A binder for this site on the DUF1844 domain-containing protein from a Planctomycetota bacterium must accommodate mixed chemistry. Across a largely helical surface and its adjoining loop, nonpolar side chains lie among glutamates and arginines, which are costly to remove from water without a polar partner. The binder here is a 124-residue nanobody. All structures and changes in binding are computed, not measured.

Target sequence: MAASDPGMPDPADAQPRTMTFLTFLRGLANEALIQFGSIPHPLTGERSVNLPYAAATVEILGILLDKSEGRRTPEEDEYLRTVVKSLGERLAKARAESAGTP

Starting nanobody: QVQLVESGGGSVQAGGSLRLSCAASGSISIIYQMAWFRQAPGKGREGVAVIGDETYYADAVKGRFTISQDNAKNTLYLQMNSLKPEDTAMYYCAATPFEFSRDSAFRPANYDYWGQGTQVTVSS

Modelled complex:
């Protein structure tokens, strides 16, 4: 395979663009996971919880769910609905624990 | 919208083997990682094995347990060999739409979907 020919796209990378709606959504979900402390911060390696920022990121995902209605592929639709639900539930649980809910 | 149902638990003598199964149904195309966790009486829930792009094992089960997956049937397996009394626990199947590295993949809080568990009892 002549994958490294500079004048031709690599067959494995036939599309010149690397950003899709799905990869963008995955990035936002990852940002929320950092803000929940689910994964370490990529620059510091530290886990911390920042619920106001996590809430903002979940809100952004919800806005995208609403504003992209009817324009999503089946894969995008399933992913976005799932992560909004999952991260929203994590936010609600985190808020309940922070408020001292038994 | 993901349901997980474990099966295959039971009682065996030490040194024996069991194979656990976990059937996943619903919106399973969104699942990125699956895992087995276990909980002994009076103890916290601990990670056993994780499968996704990478496979991870807890040190206590490495070399004795094998996690595998049949993507055609969306079934997760845990083959447990050389069982010890210390392996006695309720075993849970778990799934998440997110990808976690080894340090994060054994955290129960990182899993969104859980089965009801299947009991494994290993007698001496």

Residues are numbered sequentially along each chain, without an antibody numbering scheme. In the starting model, the binder's third complementarity-determining region (CDR3) places F98 against a largely nonpolar patch and F100 against target L33 and I39, while its polar residues reach target R47 and R90. CDR1 meets target E78 and T82. Each candidate carries changes to the template, meaning the best binder so far.

## Candidate 1

The changes are F to V at position 98, N to L at 110 and D to Q at 112, all in CDR3. Binder F98 rests against target A29, L33, V83, S86, L87 and R90. Binder N110 hydrogen-bonds to target S38 and R90, while binder D112 bonds to target S86 and forms a salt bridge with R90. The combination is predicted to be deleterious. No reliable pose emerges, though a smaller nonpolar side chain and a lost charge pair could both contribute.

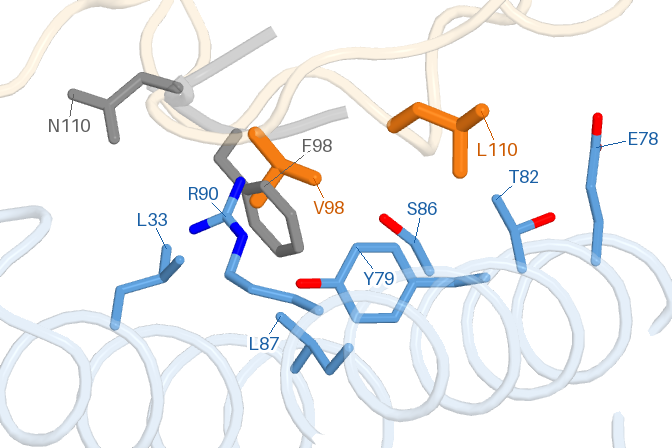
F to V at 98 and N to L at 110, with old side chains gray, new ones orange and target residues, including L33, S86 and R90, blue. Dashes in these pictures mark polar contacts in a single prediction; the description keeps to bonds found in a majority of the models.

## Candidate 2

Also in CDR3, T becomes Q at position 96, which grazes target R90, and S becomes W at 104, which hydrogen-bonds to target R47. The predicted effect is deleterious. The binder's placement is uncertain, but a bulky indole may be a poor substitute for a hydroxyl beside arginine.

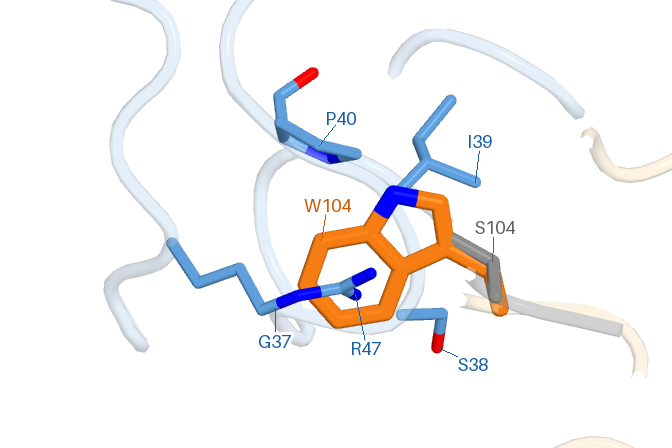
S to W at 104, overlaid on the template pose near target I39, P40 and R47.

## Candidate 3

I to V at position 30 shortens a CDR1 residue touching target E78 and T82, and F to L at 98 removes the ring beside target L33 and V83. Together they are predicted to be deleterious. There is no dependable pose, but since both changes preserve nonpolar character, size or shape may matter.

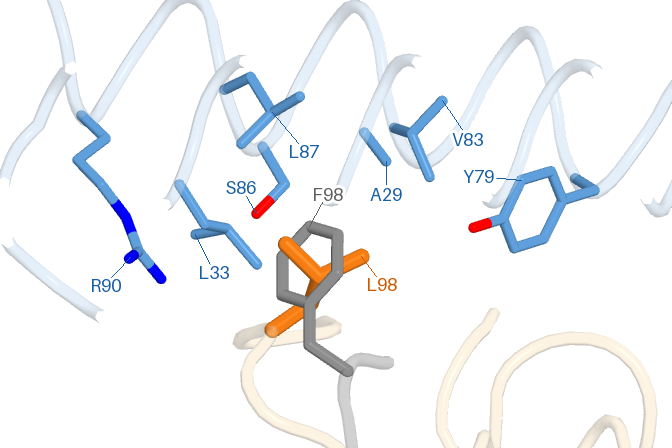
F to L at 98, with target L33, V83 and L87.

## Candidate 4

This candidate changes E to K at position 54, a CDR2 residue without persistent target contact, and S to D at 104, the hydrogen-bond partner of target R47. The pair is predicted to be beneficial, and both changes enter the template. Binder D104 forms a salt bridge with target R47 and lies against I39, while binder K54 makes no steady contact. Charge pairing is the likelier explanation, although the changes are not tested separately.

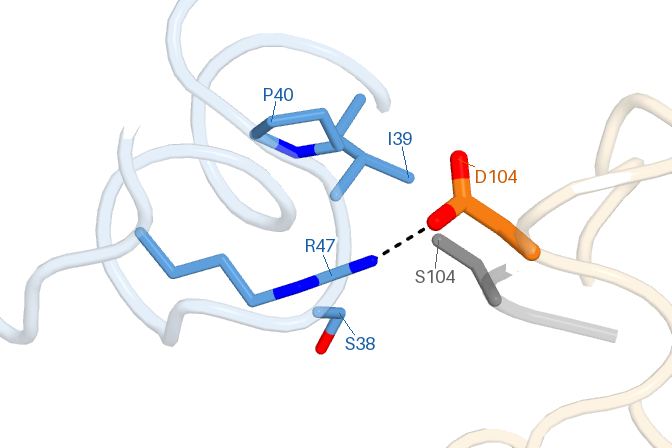
S to D at 104, with target I39 and R47.

## Candidate 5

I to M at position 30 alters a contact with target T82, and D to E at 104 lengthens the acid beside target I39 and R47. These changes are predicted to be deleterious. The geometry is unresolved. Position 104 keeps its charge, so the cost may lie in the reach or flexibility of either new side chain.

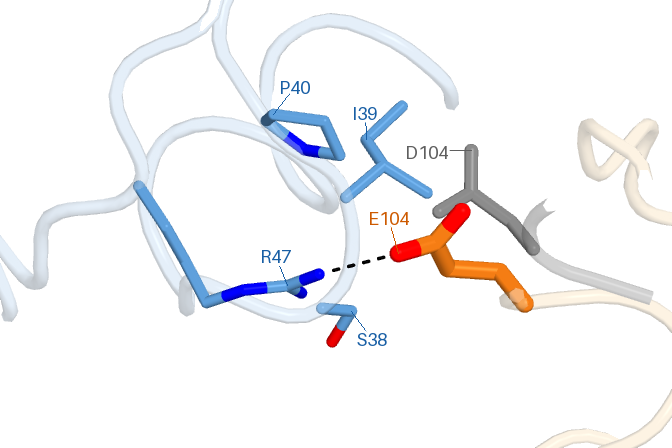
D to E at 104, with target I39 and R47.

## Candidate 6

The changes are S to G at position 27, which brushes target K85, and F to G at 98, which covers target L33, V83, S86, L87 and R90. The result is predicted to be strongly deleterious, with no trustworthy pose. Removing the ring probably leaves the patch uncovered, and glycine may loosen both loops.

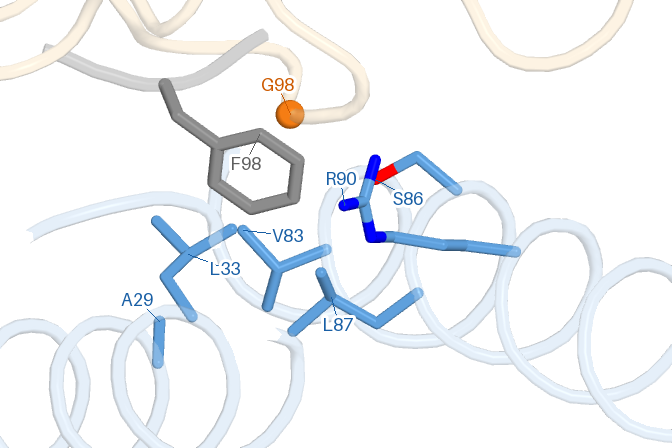
F to G at 98, with target L33, V83 and L87.

## Candidate 7

Y to H at position 32 replaces a CDR1 ring lying against target R26. It comes with T to R at 96 and D to E at 112, where the old residues respectively skim target R90 and form a salt bridge with it. The set is predicted to be deleterious. Repulsion between binder R96 and target R90 is conceivable, but the model is too uncertain to show it.

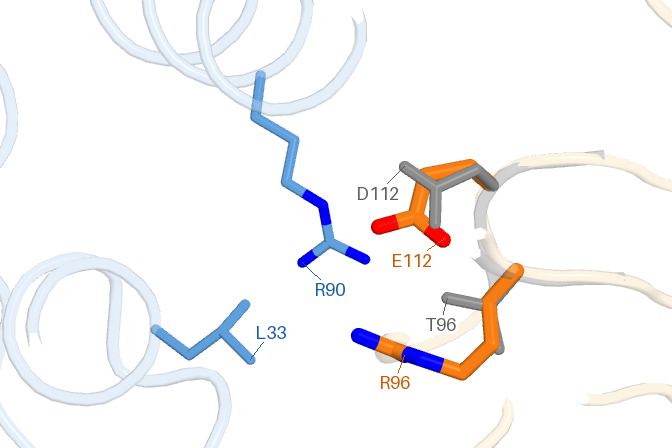
D to E at 112 and T to R at 96, overlaid on the template pose near target L33 and R90.

## Candidate 8

Here the changes are Y to E at position 32, P to V at 97 and S to T at 101. The tyrosine touches target R26, the proline touches target S86, and the serine has no stable partner. The combination is predicted to be strongly beneficial and becomes the template.

Binder E32 forms a salt bridge with target R26, binder V97 sits against target Y79 and T82, and binder T101 just reaches target R47. The pose shifts: binder Q1 and I30 gain backbone hydrogen bonds to target E78 and R26, respectively, and I30 trades target T82 for E75. Binder F98 leaves target R90, and binder D104 leaves target I39. The new charge pair and release of proline's backbone constraint plausibly favor this arrangement together.

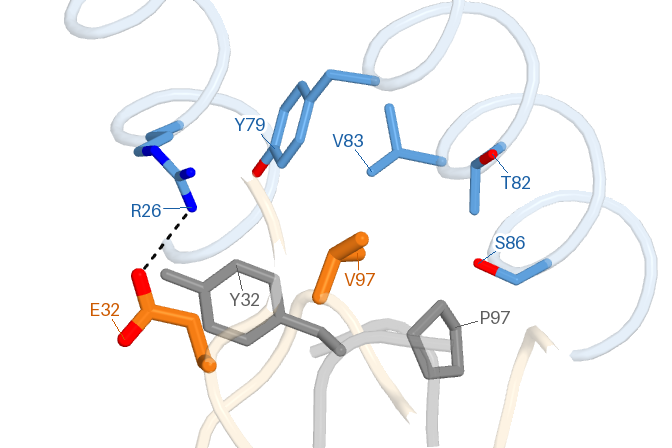
P to V at 97 and Y to E at 32, with target R26, Y79 and T82.

## Candidate 9

This candidate combines I to K at position 30, F to Y at 98 and Y to K at 113, in CDR3. The isoleucine packs against target E75, E78 and Y79, and the phenylalanine against target A29, L33, V83 and L87. The old tyrosine both touches and hydrogen-bonds to target E78 and T82. The effect is predicted to be strongly deleterious, and no credible pose results. Despite nearby glutamates, lysine may fail to replace the lost packing, and the patch may not accommodate an added hydroxyl.

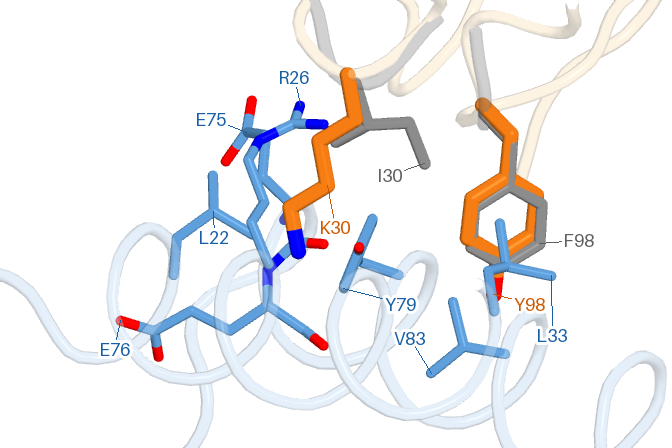
F to Y at 98 and I to K at 30, overlaid on the template pose near target L33, E75 and Y79.

## Candidate 10

D to F at position 104 removes the partner of target R47, D to G at 112 removes a side chain touching target T82, and Y to F at 113 removes the hydroxyl from a residue bonded to target E78 and T82. These changes are predicted to be strongly deleterious. The nanobody adopts a different pose, with its F104 against target P74, E75 and E78, its F113 against target I39, and its G112 disengaged. The lost polar groups may have helped set its orientation.

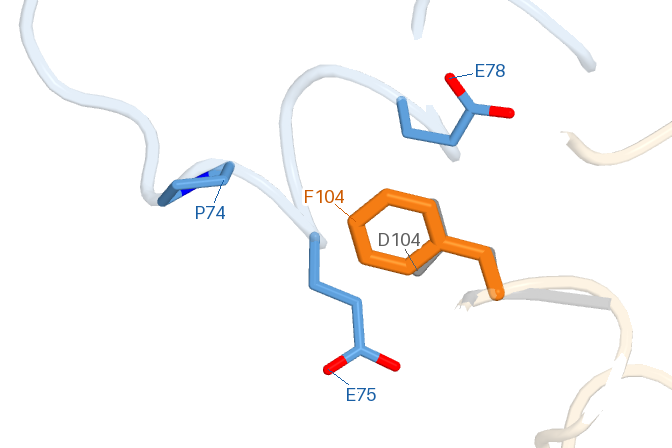
D to F at 104 near target P74, E75 and E78, with the template overlaid on the new pose.

## Candidate 11

The changes are D to P at position 112, next to target T82, and Y to N at 113, next to target E78 and T82. The pair is predicted to be strongly deleterious. Neither new residue holds a contact. Binder Q1 and I30 lose their backbone hydrogen bonds, I30 leaves target E75, and binder R107 approaches the like-charged target R47. This end of CDR3 therefore seems to support distant parts of the interface.

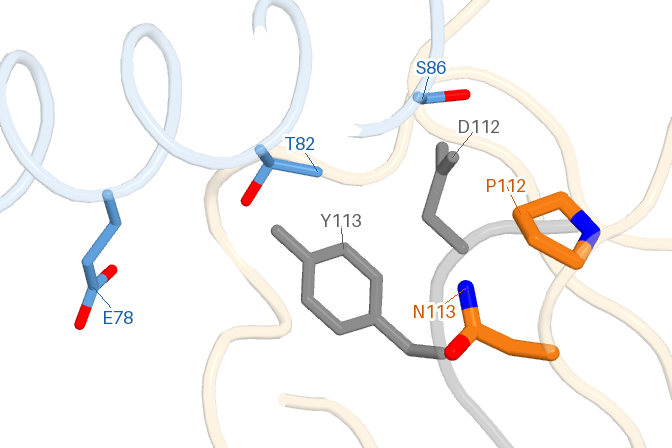
Y to N at 113 and D to P at 112, with target E78, T82 and S86.

## Candidate 12

I to V at position 30 accompanies Q to E at 33 and D to S at 104. The isoleucine meets target R26, E75, E78 and Y79, the glutamine has no lasting contact, and the aspartate pairs with target R47. The predicted outcome is strongly deleterious.

In a shifted pose, binder V30 retains only target E78 and Y79, binder E33 remains unengaged, and binder S104 hydrogen-bonds to target R47, which binder R107 now approaches. Binder S27 and S29 replace Q1 in bonding to target E78, while binder V97 and D112 lose their packing against target Y79 and T82, respectively. Reduced packing and the missing salt bridge probably outweigh the new bonds.

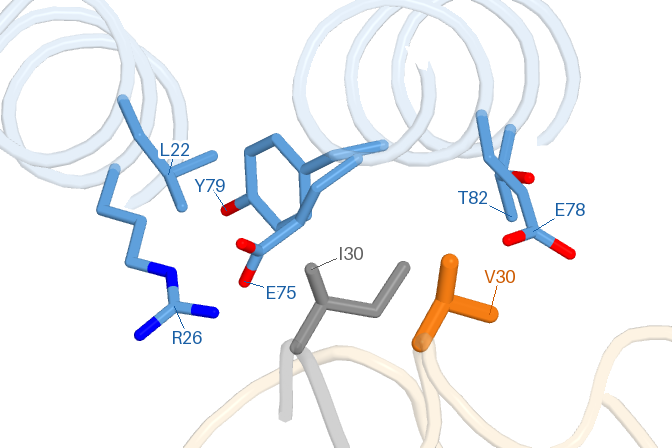
I to V at 30, with target R26, E75, E78 and Y79.

## Candidate 13

S to D at position 29 alters a residue in glancing contact with target R26 and E75, and V to P at 97 restores proline where valine meets target Y79 and T82. This is predicted to be strongly deleterious. Without a well-defined pose, repulsion from target E75 and renewed backbone constraint both remain possible causes.

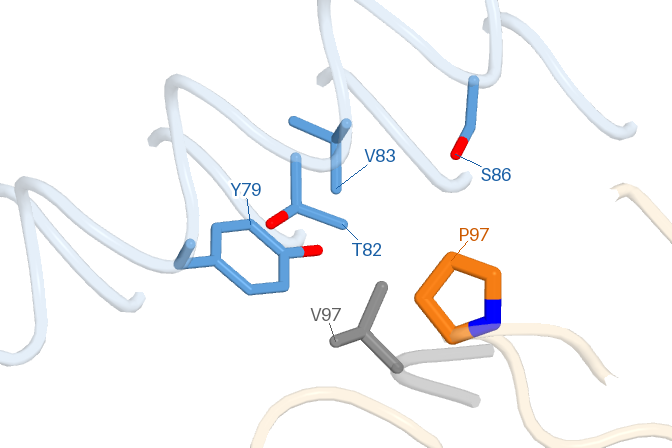
V to P at 97, with target Y79 and T82.

## Candidate 14

The changes are F to H at position 98, which contacts target A29, L33, V83 and L87, and R to T at 107, a CDR3 residue lacking a steady partner. They are predicted to be beneficial, and both join the template. Binder H98 keeps only target L33, binder T107 makes no regular contact, and binder E32 adds packing against target R26. These contacts do not clearly explain the gain. Removing an arginine that approaches target R47 in other models may ease repulsion, so histidine cannot be credited alone.

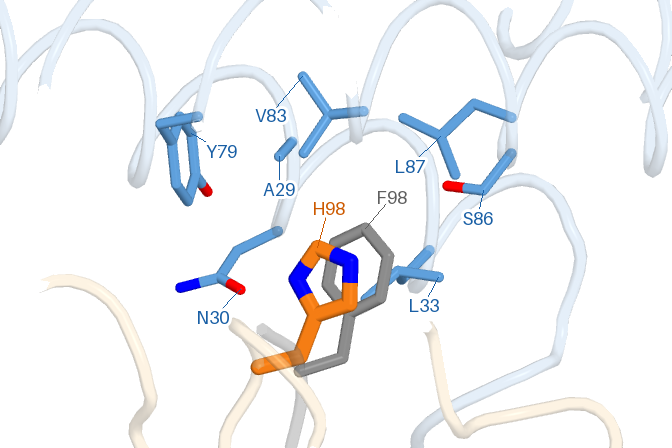
F to H at 98, with target A29, L33, V83 and L87.

## Candidate 15

S to I at position 29, on the fringe of target R26 and E75, is paired with Y to N at 113, which bonds to target E78 and T82. The predicted effect is strongly deleterious, and the binder cannot be placed reliably. Candidate 11 shares the asparagine, which suggests that losing the tyrosine is costly, although neither candidate isolates it.

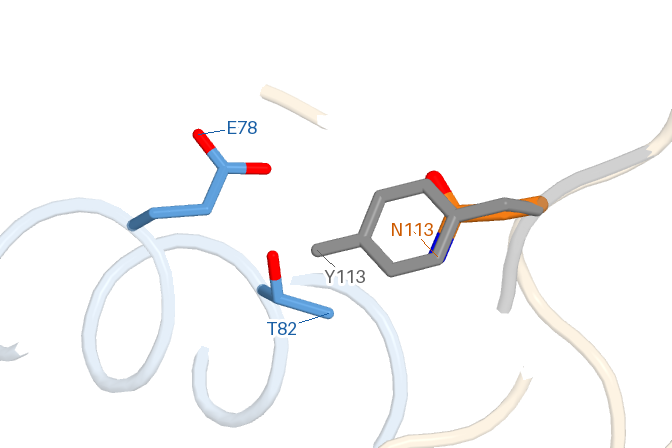
Y to N at 113, overlaid on the template pose near target E78 and T82.

## Candidate 16

E to D at position 32, H to E at 98 and D to S at 104 alter the partners of target R26, L33 and R47, respectively. Together they are predicted to be strongly deleterious. Binder D32 keeps its salt bridge, and binder E98 touches target L33 and hydrogen-bonds to Y79. Binder S104 bonds to the backbone of target S38 instead of pairing with R47. Likely costs are that lost pairing and a carboxylate beside nonpolar surface.

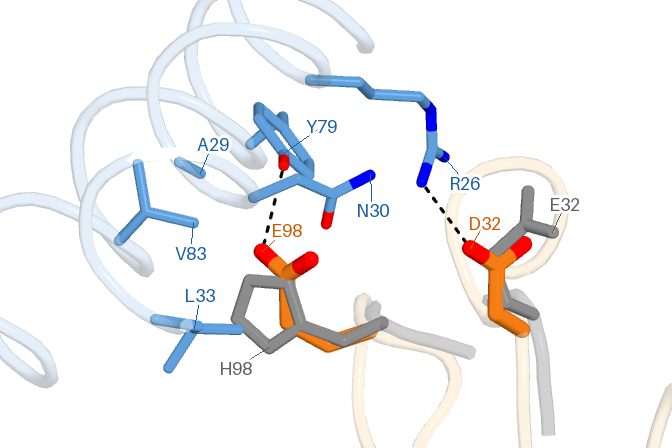
H to E at 98 and E to D at 32, with target R26, L33 and Y79.

## The resulting design

Candidate 14 is the best overall, with predicted binding far better than that of the starting nanobody. It carries Y to E at position 32, E to K at 54, P to V at 97, F to H at 98, S to T at 101, S to D at 104 and R to T at 107.

Final nanobody: QVQLVESGGGSVQAGGSLRLSCAASGSISIIEQMAWFRQAPGKGREGVAVIGDKTYYADAVKGRFTISQDNAKNTLYLQMNSLKPEDTAMYYCAATVHEFTRDDAFTPANYDYWGQGTQVTVSS

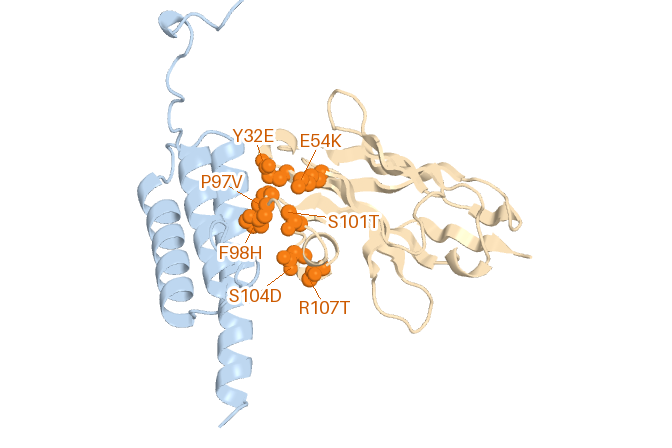
The final complex, with the target pale blue, the binder pale orange and side chains that differ from the start as orange spheres.

Because the changes come in groups, preferences at individual positions are inferences. The predictions favor acids facing target R26 and R47, specifically binder E32 and D104. They favor branched nonpolar residues, binder I30 and V97, around target Y79, and a tyrosine at 113 that hydrogen-bonds to target E78 and T82. Rings cover target L33: histidine or phenylalanine at binder position 98, alongside F100, which is never varied. Binder N110 bonds to target R90, and binder D112 rests against target T82.

The predictions disfavor combinations that replace binder I30, D112 or Y113, return proline to 97, or exchange D104 even for glutamate. They also disfavor those placing tyrosine or a ringless side chain at 98, and more tentatively suggest keeping positive charge away from target R47.